Side chain choices in a minibinder against a Bacteroidota cupin protein

The surface this binder covers is a patch of beta strands and neighboring loops, with exposed tyrosines and other nonpolar side chains set among glutamates, lysines and small polar residues. It belongs to a Bacteroidota protein annotated as containing a quercetin 2,3-dioxygenase C-terminal cupin domain, and the sequence here may be just one domain of that protein. Every structure and outcome below is a computed view of the interface, with nothing measured in a lab.

Target sequence: MITQTEGRIILSEMQPHTQTPTFHKTHIWEKGETQNYELEYVEKVLLLPNCTFSLPVSSVHSVLIIPYIGDLYVENTRIGQKCIEEHQTFSLQANLYSEILNPYQDEMVTFFIAKYSNVLAEELNDISIQVSKNELLPIPASSWIGQFDGRQKGKLSLSNKHKDVLVYVVDGAFEVQDRLLHAEDALLLNSVDMVDFEALSNEAILLFFELALHTKRG

Starting binder, 63 residues: GKRIRAFELTEKDAEQVIKLVEEFEAYDPDIQAEVYEFTTEDGKKYEVTLTRDGKDIAVEITE

Computed backbone of the complex, before any changes:
Amino acid sequence: MITQTEGRIILSEMQPHTQTPTFHKTHIWEKGETQNYELEYVEKVLLLPNCTFSLPVSSVHSVLIIPYIGDLYVENTRIGQKCIEEHQTFSLQANLYSEILNPYQDEMVTFFIAKYSNVLAEELNDISIQVSKNELLPIPASSWIGQFDGRQKGKLSLSNKHKDVLVYVVDGAFEVQDRLLHAEDALLLNSVDMVDFEALSNEAILLFFELALHTKRG
Amino acid sequence: GKRIRAFELTEKDAEQVIKLVEEFEAYDPDIQAEVYEFTTEDGKKYEVTLTRDGKDIAVEITE
Repeated sequence: MITQTEGRIILSEMQPHTQTPTFHKTHIWEKGETQNYELEYVEKVLLLPNCTFSLPVSSVHSVLIIPYIGDLYVENTRIGQKCIEEHQTFSLQANLYSEILNPYQDEMVTFFIAKYSNVLAEELNDISIQVSKNELLPIPASSWIGQFDGRQKGKLSLSNKHKDVLVYVVDGAFEVQDRLLHAEDALLLNSVDMVDFEALSNEAILLFFELALHTKRG
Repeated sequence: GKRIRAFELTEKDAEQVIKLVEEFEAYDPDIQAEVYEFTTEDGKKYEVTLTRDGKDIAVEITE
């Protein structure tokens, strides 16, 4: 008898929302107050045309920005305006007041924000999920994203054993560790060494976060 | 008032905004929004509106 991996499905309809005149935010997941994960939360943001969204500000935090639909700009006094394209990610420290600009006059943009309680290097990374289909591509902060054709199977192999992992379906449908997930569903997996999955629709997109624990500080 | 974007601030003014955020973060958590006034290095007066959004504080700066 095969024992199923411990996990909890976070259905899209159970995820809290914040609506303002300029953006809509879905709070995909946040860590509990007693948990010692470096990742504090993951959010999906839909930003209206020609509007700005303020990034969190903290002397001790960093953010990872993952564009999904549309190009965007990150703006602050140090970098000025930096374009982050759909096929890129950008990480930066939250120690300087920063905003995201939707530069389109008539199109919404959609992106993910992951907030970390540790330092991430300021870094622009290319990810080409449409060119390198049917495989997971690494992105900063022990995260991965990939686009898959229907019936394609895959695995995330973790470098350390017994890790907690957050899985999110960006688009399409997947079976992940024997759970059916639709678009915008998330799955928290506990103490896993690898994650098996199969895409159930074409052009399906899956996003992974390893929930790393804070390391002891010297 | 006219909205001021983050890149339009000097580094010193941006540091002042961070200090206001830190002060508001430590302030009465039942207060959901507050407006602060500050004067920039070049003598302009801005209003900084801070609003709680979960664990974060949203910032809007207007002239």

At the start, the binder's N-terminal loop puts R3 and R5 next to target E99 and E75, while its F7 lies against target E75, G80 and Q81. Binder A6, L9, V17, V59 and I61 gather around target Y97, and binder D53 and D56 pair with target K25 and K115. Each variant is compared with the parent sequence, meaning the best design up to that point. Replacements always refer to the binder.

The A14Q variant shows better predicted binding. Position 14 is in the binder's first helix, where alanine only grazes target T77 and L96. Glutamine is long enough to lie against T77, L96 and Y97, and it hydrogen bonds to T77 and the Y97 backbone. Binder V59 also gains a backbone hydrogen bond to Y97, although binder V17 loses touch with that residue. The likely benefit is that glutamine fills a gap and brings an amide to the polar groups lining it. A14Q is carried forward.

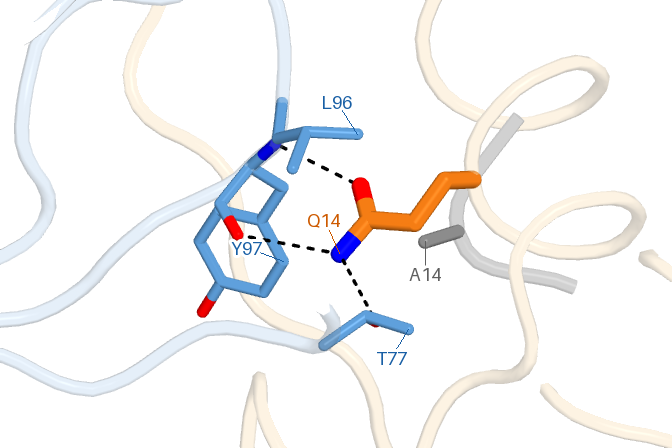
A14Q beside target T77, L96 and Y97, with the old side chain in gray, the new one in orange and target residues in blue. These views use one predicted model apiece and draw its polar contacts as dashes; some don't hold up in repeat predictions, and the text doesn't count them.

Bottom line on R5D+E22R: much poorer predicted binding. The model cannot settle on a placement for this binder. In the parent, loop residue R5 rests against target T52 and forms salt bridges with E75 and E99, whereas helix residue E22 only brushes target S59. An aspartate facing those glutamates should be repelled, which makes R5D the natural suspect, but the two replacements are not tested separately. Neither is kept.

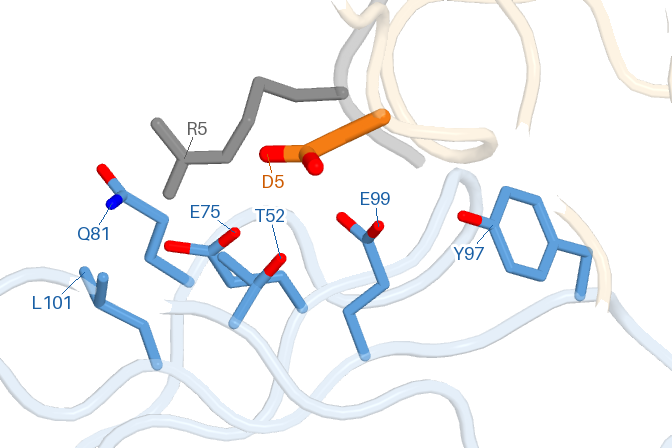
R5D, with the variant laid onto the earlier design's pose, near target T52, E75, Q81, Y97, E99 and L101.

Under F7H+Q14M, the interface is expected to become far weaker. Again there is no reliable bound arrangement to inspect. The parent's F7 covers target E75, N76, G80 and Q81, and histidine offers a smaller, more polar ring there. Methionine has roughly the reach of Q14 but lacks its amide, so it is a poor substitute for hydrogen bonding to target T77 and Y97. Either could contribute, and the parent stays as it is.

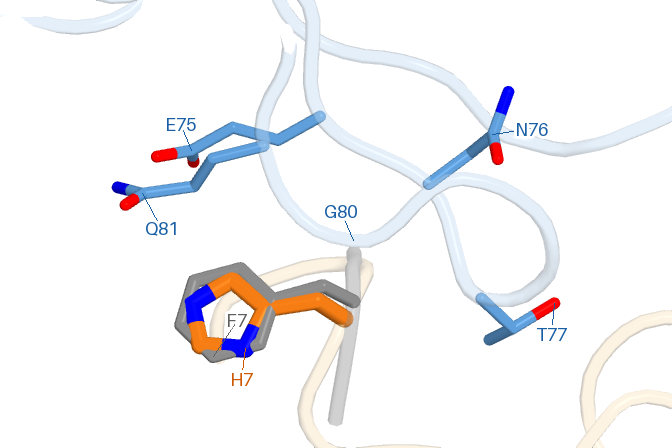
F7H next to target E75, N76, T77, G80 and Q81.

As for D53N+V59M, it is predicted to be a worse binder than the parent sequence. Neutralizing D53, in the binder's second strand, removes its salt bridge with target K25, and the asparagine makes only glancing contact with T18, K25 and H27. In the third strand, M59 still touches target Y97 and keeps the backbone hydrogen bond to S54, but loses the one to Y97. Binder Q14 also stops resting against target T77. The missing charge and the longer side chain are both plausible causes, and both are discarded.

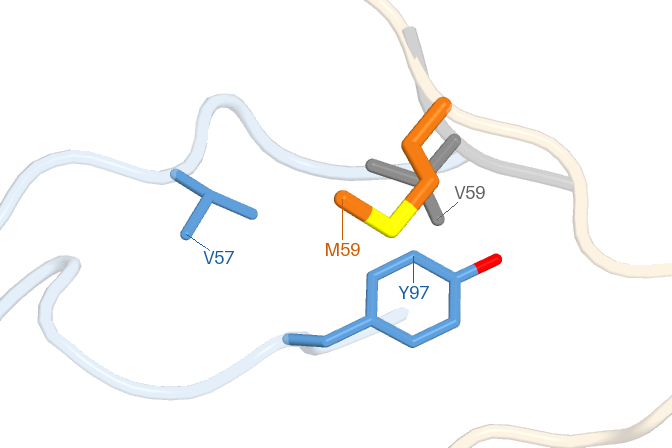
V59M alongside target V57 and Y97.

Honestly, the D56E mutant looks like a step backward in the prediction. This third-strand residue keeps its hydrogen bond and contact with target Y41 and its salt bridge with K115, and it no longer sits close to the like charge of target E43. However, it loses contact with target P56, binder V59 loses its backbone hydrogen bond to Y97, and binder Q14 fits less closely against T77. My reading is that accommodating the extra methylene shifts the binder a little, so even a replacement that preserves charge has a cost. D56 stays.

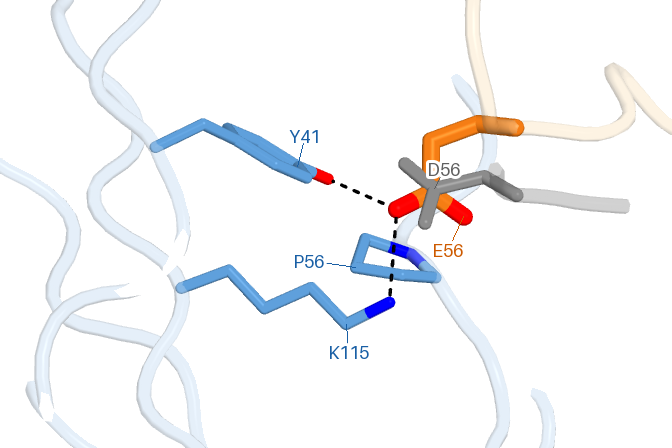
D56E with target Y41, P56 and K115.

The F7S+A58Q variant shows stronger modelled binding. Serine gives up most of the phenylalanine's footprint and touches only target G80. Meanwhile position 58 in the third strand, where alanine has no consistent partner, now reaches target F23, F53 and S54, with the glutamine hydrogen bonding to both the side chain and backbone of S54. Binder V17 returns to target Y97, and binder K55 settles against E30. The new glutamine contacts are an attractive explanation, but this pair cannot tell us whether serine helps or is merely tolerated. Both replacements join the parent sequence.

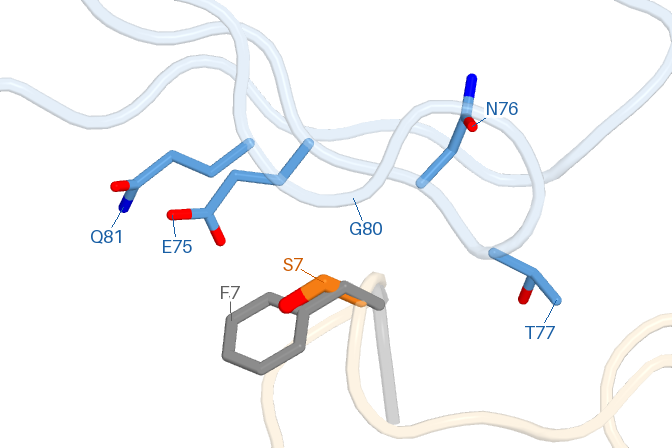
F7S beside target E75, N76, T77, G80 and Q81.

Bottom line on I18Y+D53S: a large drop in predicted binding. In the first helix, tyrosine maintains the isoleucine's contact with target V57 and adds a hydrogen bond to the Y97 backbone. S53 trades the salt bridge with target K25 for a hydrogen bond. The N-terminal loop changes too: binder R5 and A6 gain contact with E75, but A6 leaves S98, S7 leaves G80, and L9 loses its backbone hydrogen bond to T77. The bulky ring may displace the binder, and the lost charge may matter as well. Added hydrogen bonds evidently do not guarantee a better design, and the pair is dropped.

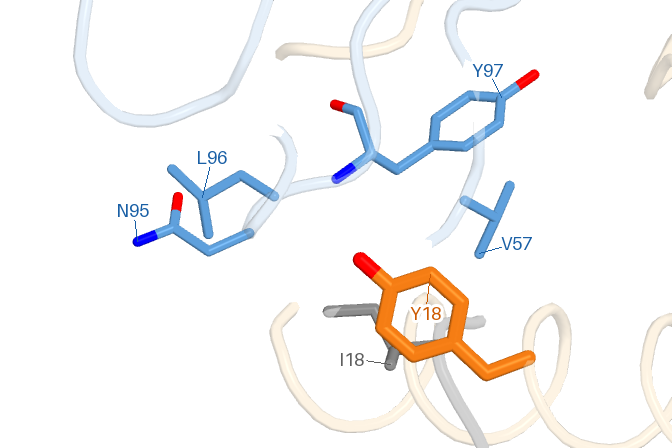
I18Y near target V57, N95, L96 and Y97.

With A6N+Q14V, the interface is predicted to weaken sharply. No dependable pose emerges. The parent's A6 tucks against target Y97, S98 and E99 and makes a backbone hydrogen bond to E99, so a larger residue could crowd that close approach. Valine at 14 is short, branched and unable to make side chain hydrogen bonds. These are inferences from the parent's structure, and neither replacement is retained.

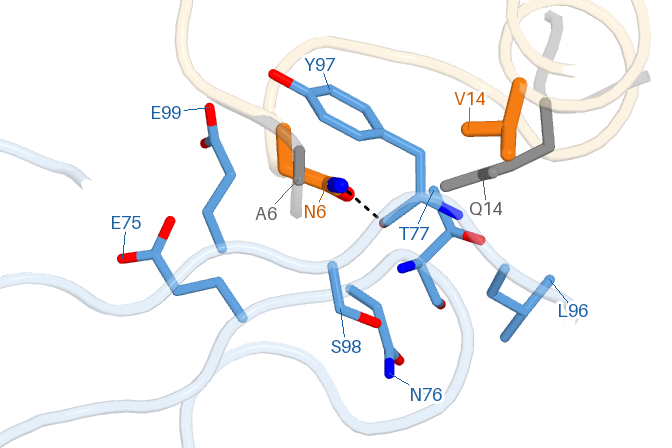
A6N+Q14V among target E75, N76, T77, L96, Y97, S98 and E99.

Against this target, L9E+I18K is expected to be a far worse binder than the parent sequence. Its position on the target is too uncertain to read contacts from. In the parent, L9 leans on target Y97 while its backbone hydrogen bonds to T77, and I18 leans on target V57. Both replacements put a charge where a hydrocarbon side chain meets a largely nonpolar partner, and shielding a charge from water is costly. That probably explains the result, though the share of each is unknown. The parent is unchanged.

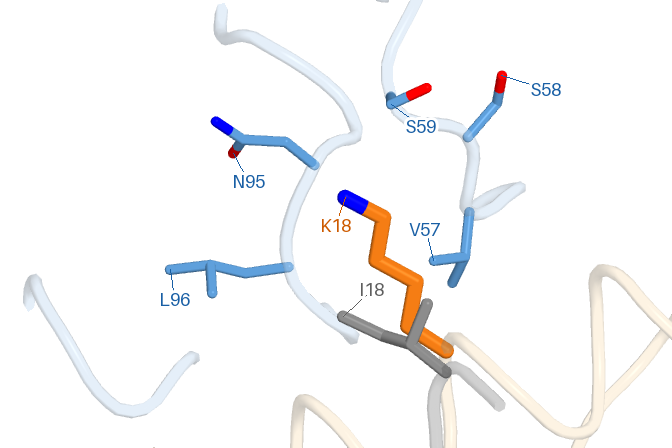
I18K near target V57, S58, S59, N95 and L96.

Frankly, R5A+L9F looks like a big step backward in the model. A5 cannot form the arginine's salt bridge with target E75 and hardly reaches E75 or E99. F9 preserves the backbone hydrogen bond to target T77 but loses the contact with Y97, so a larger hydrophobe does not simply stand in for leucine. Binder S7 gains a hydrogen bond to E75 and binder D53 one to T18, while contacts slip between binder A6 and S98, Q14 and T77, and D56 and P56. The gains apparently fail to cover the losses, and the pair is set aside.

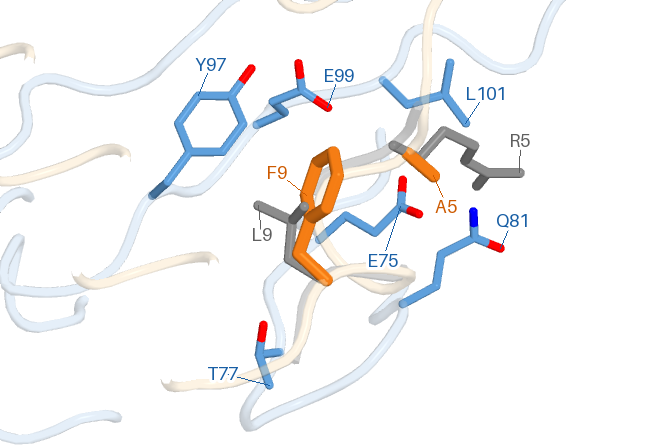
R5A+L9F with target E75, T77, Q81, Y97, E99 and L101.

The Q14T variant shows poorer predicted binding. Threonine still touches target L96 and Y97, but loses all contact with T77 and the hydrogen bond to the Y97 backbone. Because this replacement comes alone, it is good evidence about position 14: a polar group is not sufficient, and it seems to need glutamine's reach to find those partners. Q14 remains.

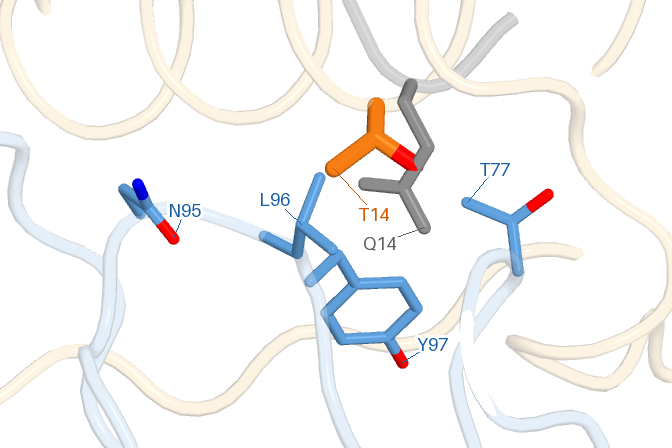
Q14T beside target T77, N95, L96 and Y97.

Bottom line on R5K+Q14H: binding is predicted to be much poorer. Lysine keeps the positive charge but loses the salt bridge with target E75, only skimming E75 and E99, perhaps because it is shorter than arginine and lacks the broad guanidinium group. Histidine still touches target T77 and Y97 and bonds to the Y97 backbone, but gives up the T77 hydrogen bond and the L96 contact. Binder R3 and A6 also ease away from T52 and S98, respectively. Each replacement imitates the original only in part, and neither is kept.

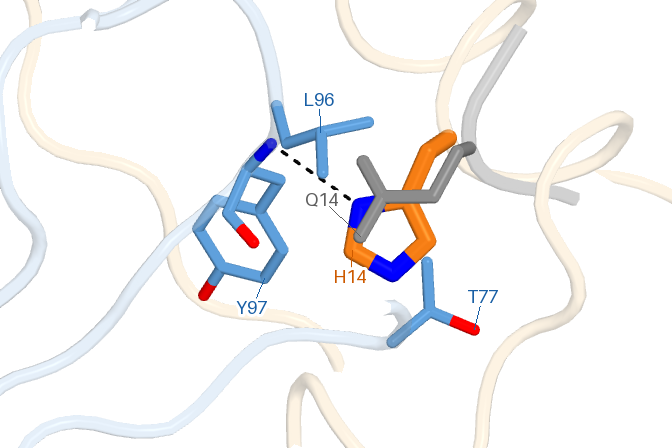
Q14H against target T77, L96 and Y97.

Under Q14R+V59L, the modelled interface becomes far weaker. The prediction offers no trustworthy docking arrangement. Both original residues touch target Y97 and hydrogen bond with it, and V59 also bonds through its backbone to target S54. Arginine adds length and charge, while leucine is larger than valine and less inclined to form a strand. Crowding around Y97 is a reasonable guess, but it cannot be assigned to one replacement. The parent stands.

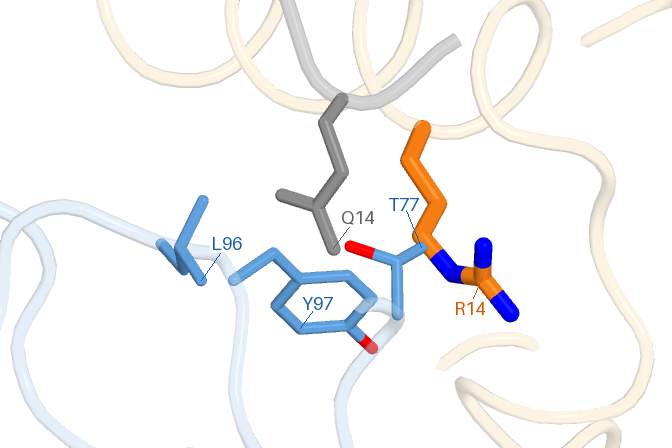
Q14R by target T77, L96 and Y97.

Compared with the parent sequence, V35T+F38M is predicted to be a better binder. Both positions are in the binder's first strand, and neither has a lasting contact with the target before or after. The only interface change is that binder K55 stops nestling against target E30, though their salt bridge remains. The contacts do not explain this gain, which might come from an effect on the binder's own fold. Both replacements are carried forward.

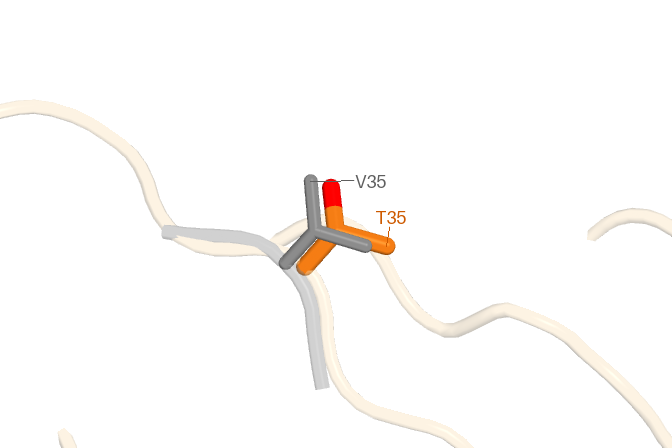
V35T, with no target residue close enough to be drawn.

Honestly, the Q58V mutant looks like a setback for predicted binding. Valine loses target F23 and F53 and the hydrogen bonds to S54, which it now only grazes. In the helix, binder I18 moves from target V57 to L96, V21 takes up V57, and V17 leaves Y97. The salt bridge from binder K55 to target E30 also goes. Valine generally suits a strand, but this site appears to reward a longer side chain with a polar tip. Q58 stays.

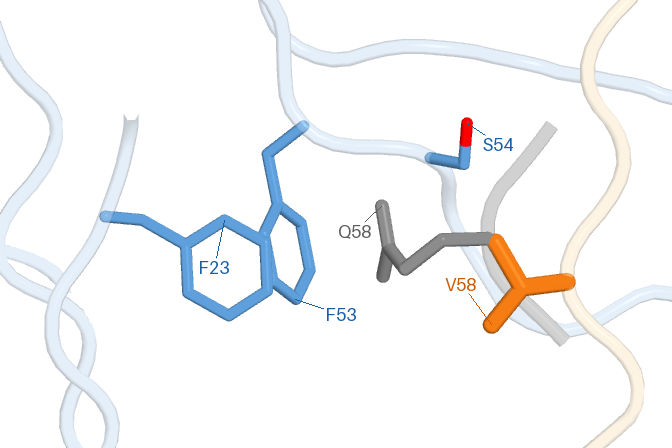
Q58V with target F23, F53 and S54.

The best design overall is the starting binder with F7S+A14Q+V35T+F38M+A58Q. It is predicted to bind far better than the start, and its interface is modelled with confidence.

Final binder: GKRIRASELTEKDQEQVIKLVEEFEAYDPDIQAETYEMTTEDGKKYEVTLTRDGKDIQVEITE

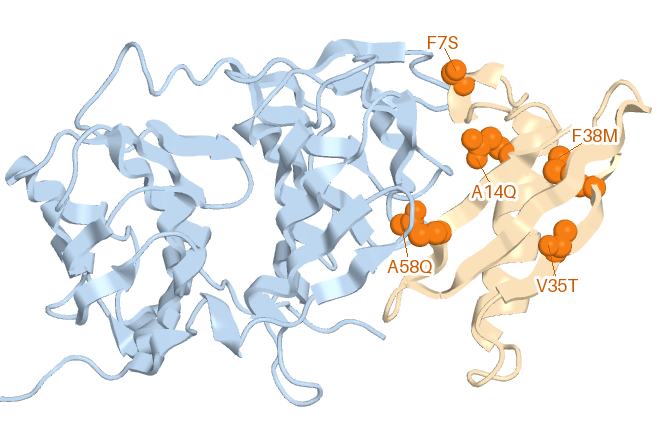
The whole final complex, with the target in pale blue, the binder in pale orange and the side chains that differ from the start as orange spheres.

For this target, the predictions favor surrounding Y97 with modestly sized nonpolar side chains, here binder A6, L9, V17 and V59, with I18 against target V57. Backbone hydrogen bonds run from binder A6 to target E99, from L9 to T77, and from V59 to S54 and Y97. The clearest side chain preferences, each backed by single replacements, are glutamine at binder 14 for target T77, L96 and Y97, glutamine at 58 for target F23, F53 and S54, and aspartate over glutamate at 56 for target Y41, P56 and K115. The favored design also matches charges, with binder R3 facing target E99, R5 facing E75, D53 facing K25 and K55 facing E30. Position 7 does not appear to need an aromatic ring, at least when Q58 is present.

The predictions argue against shortening either glutamine or lengthening D56. They also caution against replacing R5, neutralizing D53, enlarging the residues at 6, 9, 18 or 59, and putting charges at 9 or 18, though that evidence comes from paired replacements and is less certain for any one position.